The starting design is a 64-residue helical minibinder, modelled against a PARP catalytic domain-containing protein from Clonostachys. Every structure and outcome here is computed, with each verdict coming from a prediction of the interface and none from an experiment.

Target sequence: MGIKLRKLDRSDVRFQEHEQEFNRRWQHRGKYARVQEVFLARDISVSMSVRGIRFNRYRNGAPWMLLYHGTQRACYAGESGDSIHNCSNAECKFCSILKESFKISEAGSRNRHGMFGKGIYTTPIASKADNYAKNHHIRSQFHAIILCRVVCDKPQLMHQADHSLVAPSSDQYNCVTAVTKANGGSVEYPEIVVYRDDAIVPVGVILYTREGWAPRRQAPARGG

Starting binder: MITKEELKKYILEQAKKKGFINAKKRKPTSKEKLFLDYIDEAAEDLLEVFPNDPEAAKKYIEKF

Folding the sequences together gives this model.
């Protein structure tokens, strides 16, 4: 069963808090984003779902961080109504994650973009997540990123890429993160990578626009 | 083995104890209605995760 996400009223303090955090974490110079909608799951709804139960069993009381995840969206989910209605298009990674949560088996399976191998990539930086929030073969003025709870309190710090990783180097770590260039590492922005399905759960969506951006003419549906 | 209906009852009892639902209110709030709508699905999901372990399911409900 998918995580049930409901649209927040703009006057809701939680909308305002997420909008402010998104804006504070937007680091593209000369590009502006405007939050249009915020969708959240209720804490009890997450905690009582299969994916939330598995997440809570794995974390076993350890703290989590609320992080962003950008991925491709091949539908118009989130653009109408009071809730998100997931599509059935296999190329829509956005809806797949909202229906079934994150899966390591799906991580990096079609390309080799990940600097730290086959894991689930998240970031505290909204503009970094925006780089991955691709509108795939749809004509929409909106972009969407996923809000996730992530168990990442025992990071292995990496100074250089390792594209072969499938796990941290030992069980003492529960995620991998890069040392940023500002701290002597090799990446511009922080990434936090987990290698277990139950280390992460989606809990929200931010739908936004980008100033000066417009969709291209709608492409034909992709062939099989 | 615990039935879905027995587990739903236990979820509701814990929700009342923890104040998620006002046991004395005749008409639930919008938030309470959403929670009540989820109880059926929650019981199914708990049985999926704990199919043969009713005590683990109950302990999970008590912890959150």
């Amino acid at each position: 069963m998918g995580i049930k996400l409901r649209k927040l009223d703009r006057s809701d303090v939680r909308f305002q808090e997420h909008e402010q955090e998104f804006n504070r974490r937007w680091q593209h110079r000369g590009k502006y984003a405007r939050v249009q909608e915020v969708f959240l799951a209720r804490d009890i709804s997450v905690s009582m779902s299969v994916r939330g139960i598995r997440f809570n069993r794995y974390r076993n009381g350890a703290p989590w961080m609320l992080l962003y995840h950008g991925t491709q969206r091949a539908c118009y989910a989130g653009e109408s109504g009071d809730s998100i209605h997931n599509c059935s298009n296999a190329e829509c990674k956005f809806c797949s994650i909202l229906k079934e949560s994150f899966k390591i088996s799906e991580a990096g399976s079609r390309n080799r973009h990940g600097m730290f191998g086959k894991g689930i990539y998240t970031t505290p930086i909204a503009s970094k997540a925006d780089n991955y929030a691709k509108n795939h073969h749809i004509r929409s003025q909106f972009h969407a990123i996923i809000l996730c709870r992530v168990v990442c309190d025992k990071p292995q710090l990496m100074h250089q890429a390792d594209h072969s990783l499938v796990a941290p180097s030992s069980d003492q770590y529960n995620c991998v993160t890069a040392v940023t260039k500002a701290n002597g590492g090799s990446v511009e922005y922080p990434e936090i990578v987990v290698y277990r399905d139950d280390a992460i759960v989606p809990v929200g969506v931010i739908l936004y626009t980008r100033e000066g951006w417009a969709p291209r003419r709608q492409a034909p549906a992709r062939g099989g | 083995m615990i039935t879905k209906e027995e587990l739903k009852k236990y979820i509701l009892e814990q929700a009342k104890k923890k104040g998620f639902i006002n046991a004395k209110k005749r008409k639930p709030t919008s938030k309470e209605k959403l929670f009540l709508d989820y109880i059926d699905e929650a019981a199914e999901d708990l049985l999926e995760v704990f199919p043969n372990d009713p005590e683990a399911a109950k302990k999970y409900i008590e912890k959150f």

The binder's second helix supplies most of the interface, running from the target's Arg42 past Ile44 and Met48 to Val50 and Ile53. Its first and third helices and its tail also reach Met48, and binder Tyr60 hydrogen-bonds to the target's Asn56 and the backbone of Ser47. Each variant is made from, and compared with, the best design so far, called the working design.

## Variant 1

Ser30Gly, Glu41Lys and Val49Phe together are predicted to destabilize the complex. The variant cannot be placed reliably, so only the old contacts offer clues. Binder Glu41 forms a salt bridge with target Lys4, which a lysine could turn into repulsion. Binder Val49 rests on the target's Val50 and Ile53, where a ring may be too bulky. Binder Ser30 has no steady contact, though glycine can loosen a helix.

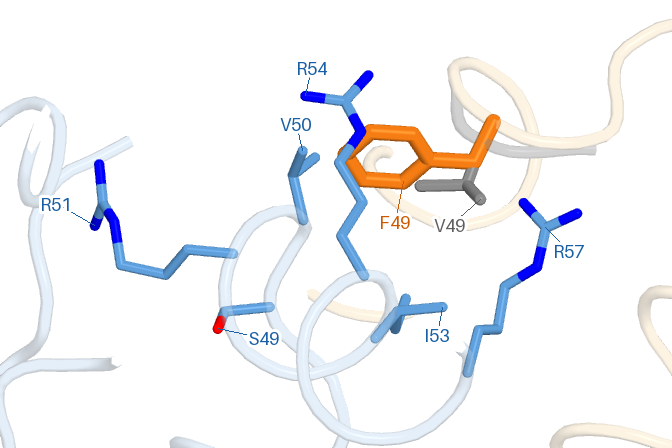
Val49Phe laid onto the earlier pose near target Val50 and Ile53, with the old side chain gray, the new one orange and target residues blue. Throughout, dashed lines are the polar contacts of just the one model drawn; the text goes by what most predictions agree on, which may be fewer bonds.

## Variant 2

With Lys31Trp, predicted binding is essentially unchanged. The binder's lysine lies against target Arg42, and tryptophan would remove a positive charge there and offer a ring for stacking. The new pose is too uncertain to show whether it stacks, and the edit is not kept.

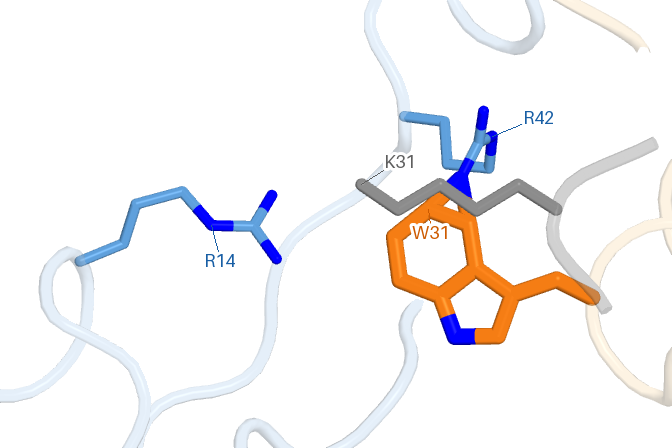
Lys31Trp with the target's Arg14 and Arg42.

## Variant 3

The modelled interaction gets weaker with Glu41Arg, Glu48Asp and Val49Thr. No dependable pose emerges. Again a positive charge replaces the partner of target Lys4, while two binder side chains touching target Val50 become shorter or more polar. Both this variant and the first alter binder positions 41 and 49, so their effects cannot be separated.

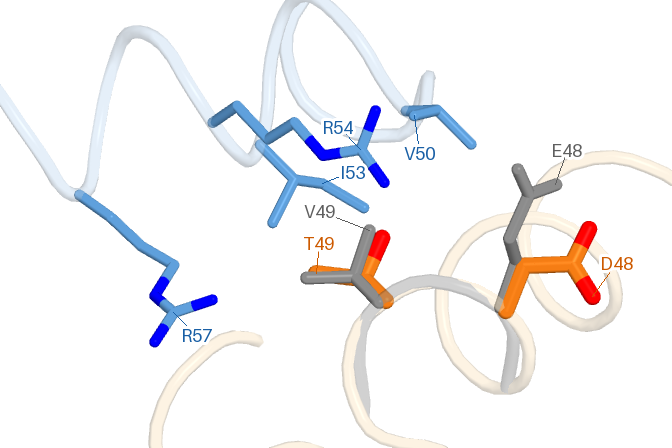
Val49Thr and Glu48Asp laid onto the earlier pose, with target Val50, Ile53, Arg54 and Arg57.

## Variant 4

Glu48Gln leaves predicted affinity about where it was. Binder Glu48 leans on target Val50, and glutamine keeps its length while dropping its charge. The charge may matter little at this stage, although the variant's placement is uncertain. The starting design remains the working design.

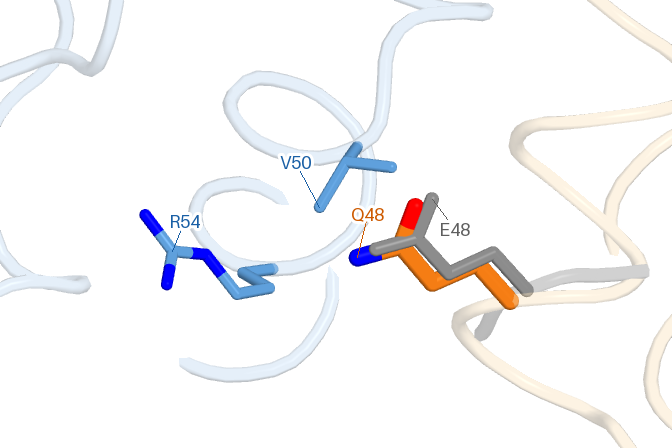
Glu48Gln beside target Val50 and Arg54.

## Variant 5

Glu41Met is expected neither to help nor to hurt. The salt bridge to target Lys4 disappears, and the new side chain only grazes target Met1. Elsewhere, binder Val49 picks up contact with target Arg54. The bridge therefore seems dispensable, as exposed ion pairs often are because water competes for both charges. Glu41 stays.

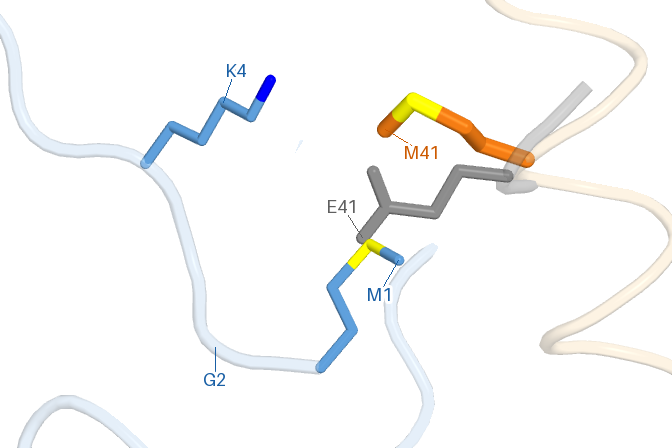
Glu41Met near the target's Met1, Gly2 and Lys4.

## Variant 6

Predicted binding holds steady with Tyr38Ser. The binder's tyrosine lies on the target's Lys4 and Ser45, whereas serine makes no lasting contact, and binder Val49 again reaches target Arg54. Losing a whole ring at no clear cost suggests that this polar patch contributes little. The edit is set aside.

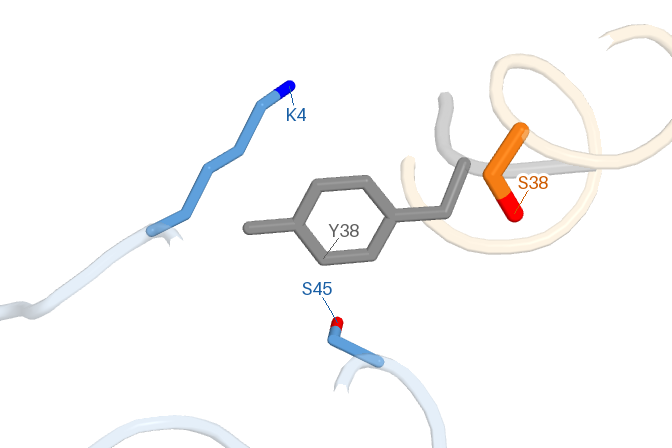
Tyr38Ser with target Lys4 and Ser45.

## Variant 7

Combining Thr29Ser, Asp45Pro and Val49Ala lowers predicted affinity. The model settles on no clear arrangement. Binder Asp45 hydrogen-bonds to the backbone of target Val50; proline cannot make that side-chain bond and tends to kink a helix. Alanine at binder position 49 would also cover less of target Val50 and Ile53. Binder Thr29, in a loop without steady contact, is a less likely cause.

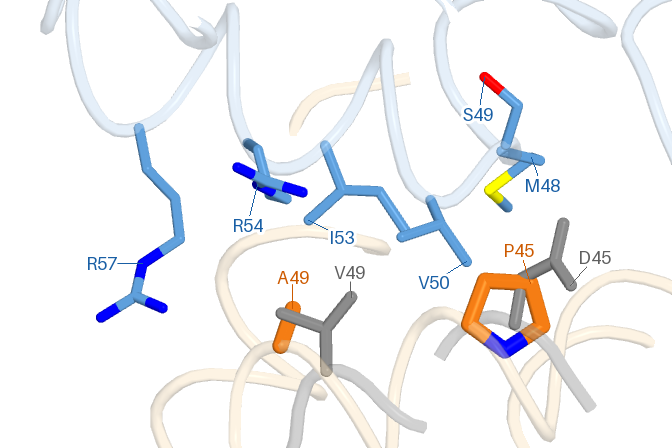
Asp45Pro and Val49Ala with target Met48, Ser49, Val50, Ile53, Arg54 and Arg57.

## Variant 8

Phe20Tyr, Tyr38Val and Asp45Val are predicted to stabilize the complex greatly, and this variant becomes the working design. The pose shifts. Binder Tyr20, in a loop, reaches target Ile44, where phenylalanine had no steady contact. Binder Val38 sits on target Met48, leaving the Lys4 and Ser45 patch. Binder Val45 gives up the aspartate's hydrogen bond and nestles against target Val50, Ile53 and Arg54.

Binder Phe35 now touches target Met48, and the backbone of binder Val49 hydrogen-bonds to target Arg57. The salt bridge to target Lys4 is lost, as are the contacts of binder Glu48 and Val49 with target Val50. Better burial of the target's nonpolar side chains is a plausible explanation, but no single edit can take the credit.

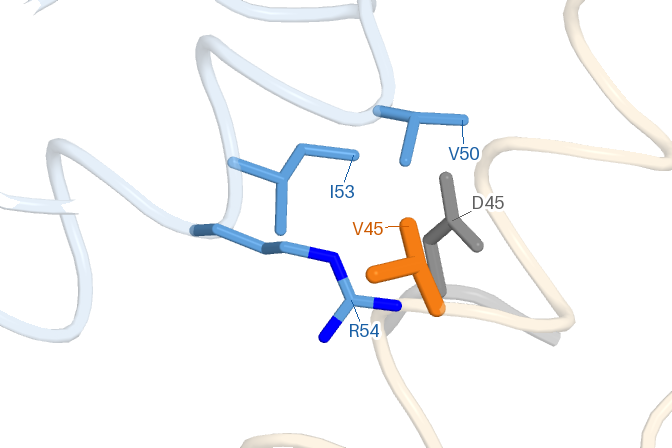
Asp45Val against target Val50, Ile53 and Arg54, with the old binder laid onto the new pose.

## Variant 9

Tyr20Trp, Glu48Arg and Phe50Tyr are predicted to destabilize the complex severely. The variant has no trustworthy pose. In the working design, binder Glu48 forms a salt bridge with target Arg54, so arginine would set like charges together. Tryptophan may fit poorly where binder Tyr20 meets target Ile44, and binder position 50 gains a hydroxyl beside target Arg57. The charge reversal is a natural suspect, though it is not tested alone.

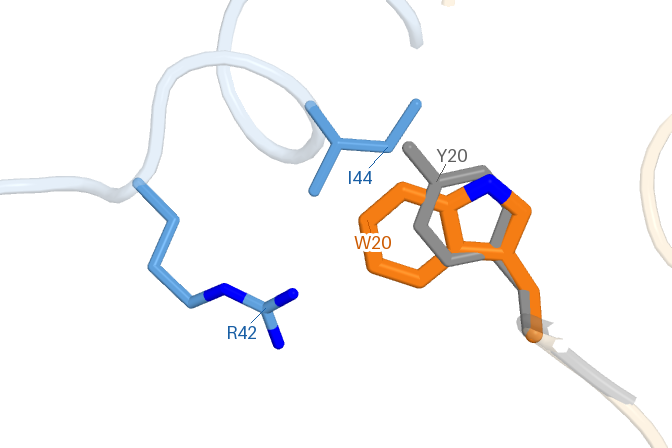
Tyr20Trp laid onto the earlier pose near target Arg42 and Ile44.

## Variant 10

With Phe50Trp, Ala57Arg and Phe64Leu, predicted binding is improved, and all three are carried forward. Binder Trp50 lies on target Arg57 as phenylalanine did, and its broader ring may suit the flat, charged end of arginine. Binder Leu64 keeps the old contacts with target Ile44, Ser47 and Met48, while binder Ile11 gains contact with Met48. The binder's own position 57 makes no steady contact before or after. With the partners so similar, the source of the gain is unclear.

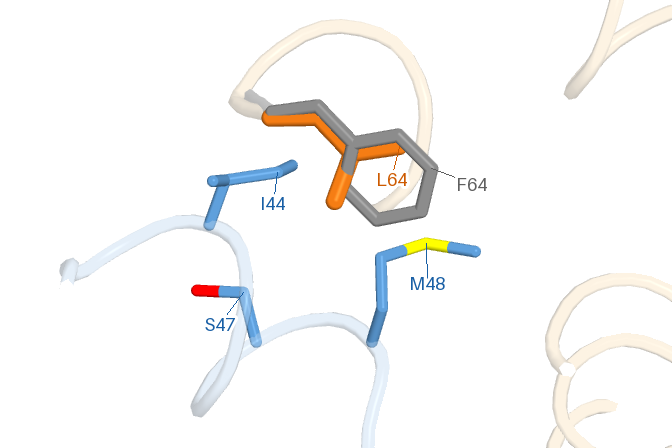
Phe64Leu beside the target's Ile44, Ser47 and Met48.

## Variant 11

Predicted affinity is much lower with Val45Ile, Leu46Lys and Leu64Tyr. The binder's position is left unresolved. Binder Leu46 rests on target Ile53, and lysine would bring a charge to that nonpolar contact, where shedding water is costly. The other edits enlarge binder side chains already in contact, position 45 at target Val50 and position 64 at target Met48, and may crowd them.

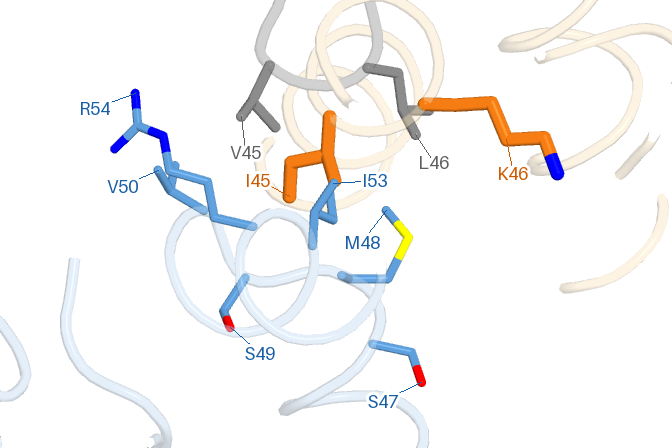
Val45Ile and Leu46Lys laid onto the earlier pose, with target residues including Met48, Val50 and Ile53.

## Variant 12

Phe35Tyr, Val45Ala and Leu46Lys make the modelled interaction far weaker. Once more the pose is unreliable. Alanine would cover less of target Val50 and Ile53, and tyrosine adds a hydroxyl to the binder ring touching target Met48. Leu46Lys is shared with the previous variant, which strengthens the suspicion that charge is unwelcome beside target Ile53. However, both variants also replace binder Val45.

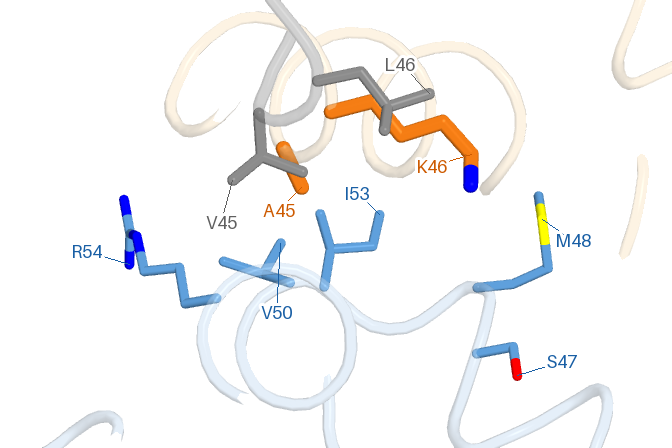
Val45Ala and Leu46Lys laid onto the earlier pose, with target Ser47, Met48, Val50, Ile53 and Arg54.

## Variant 13

Ala42Phe, Leu46Thr and Leu64Ile are expected to hurt considerably. Binder Phe42 extends from target Met48 to Ile53, which the binder's Thr46, Val49 and Trp50 also touch. Meanwhile binder Ile64 only brushes target Met48, losing leucine's hold on Ile44 and Ser47, and binder Ile11 leaves Met48. The new ring may wedge the surfaces apart, or the branched replacements may fit less well than leucine. Added contacts do not guarantee a better fit.

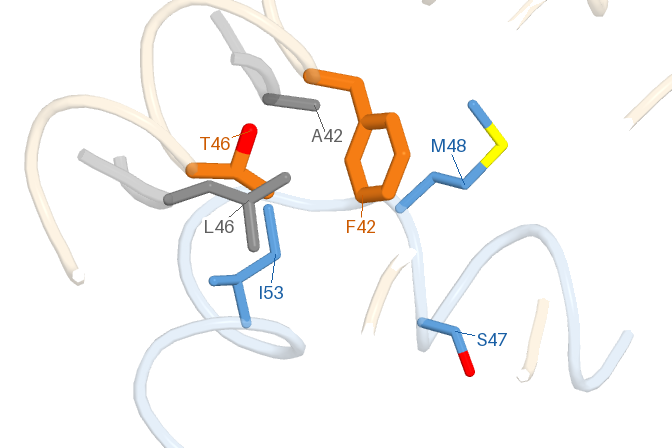
Ala42Phe and Leu46Thr with the target's Ser47, Met48 and Ile53.

## Variant 14

Phe35Lys raises predicted affinity and joins the working design. The binder's phenylalanine touched target Met48, whereas lysine sits near target Arg42, a like charge. That local change does not explain the gain. Elsewhere, binder Lys18 meets target Ile44 and binder Tyr20 reaches target Met48, while binder Ile11 and Ala42 lose contact with it. Removing the ring may let the region around binder Tyr20 settle more closely.

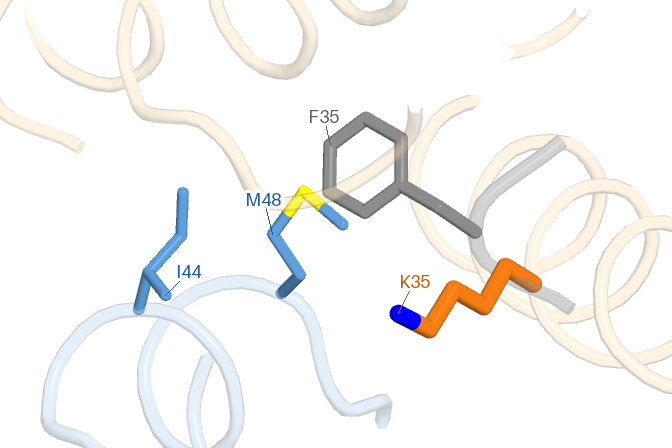
Phe35Lys with target Ile44 and Met48.

## Variant 15

Predicted binding is sharply reduced by Glu48Gly, Tyr60Lys and Leu64Ile. The model offers no firm placement. Glycine removes the binder's salt bridge to target Arg54. Binder Tyr60 both covers target Ile53 and hydrogen-bonds to Asn56 and the Ser47 backbone, a double role that flexible lysine is unlikely to fill. Leu64Ile appears in a second heavy loss, again alongside other edits.

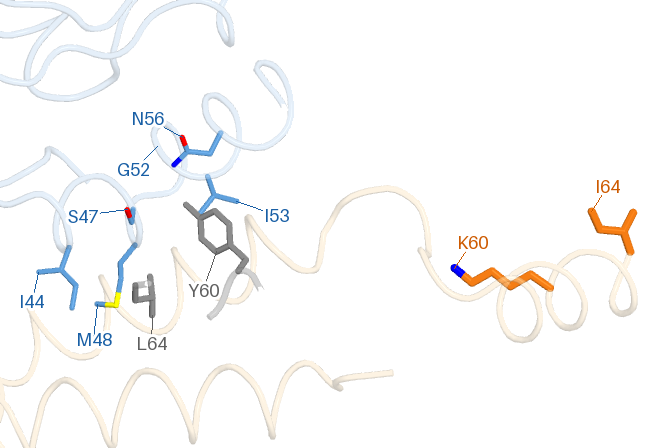
Tyr60Lys and Leu64Ile laid onto the earlier pose, with target residues including Ile44, Ser47, Met48 and Asn56.

## What the target asks of a binder

The best design overall is variant 14, with a confidently modelled interface and far better predicted binding than the start. It carries Phe20Tyr, Phe35Lys, Tyr38Val, Asp45Val, Phe50Trp, Ala57Arg and Phe64Leu.

Final binder: MITKEELKKYILEQAKKKGYINAKKRKPTSKEKLKLDVIDEAAEVLLEVWPNDPEARKKYIEKL

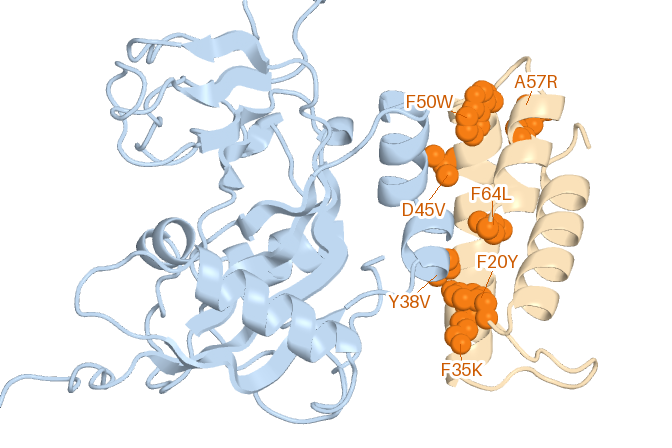
The final complex, with the target pale blue, the binder pale orange and side chains that differ from the start as orange spheres.

The predictions favor close nonpolar cover of the target's Ile44, Met48, Val50 and Ile53. Binder Tyr20, Val38 and Leu64 serve the first pair, while the compact Val45 and Leu46 serve the second. Around them, the favored design has a hydrogen-bonding aromatic at binder position 60, an acid at 48 facing target Arg54, and a broad ring at 50 on target Arg57. Lysine is preferred to phenylalanine at binder position 35, apparently indirectly, and contact with target Lys4 looks optional.

The cautions are less certain because they come from combined edits. In the binder, the predictions argue against positive charge at 41, 46, 48 or 60, proline or alanine at 45, a bulky ring at 42, and replacing Leu64 with isoleucine or tyrosine.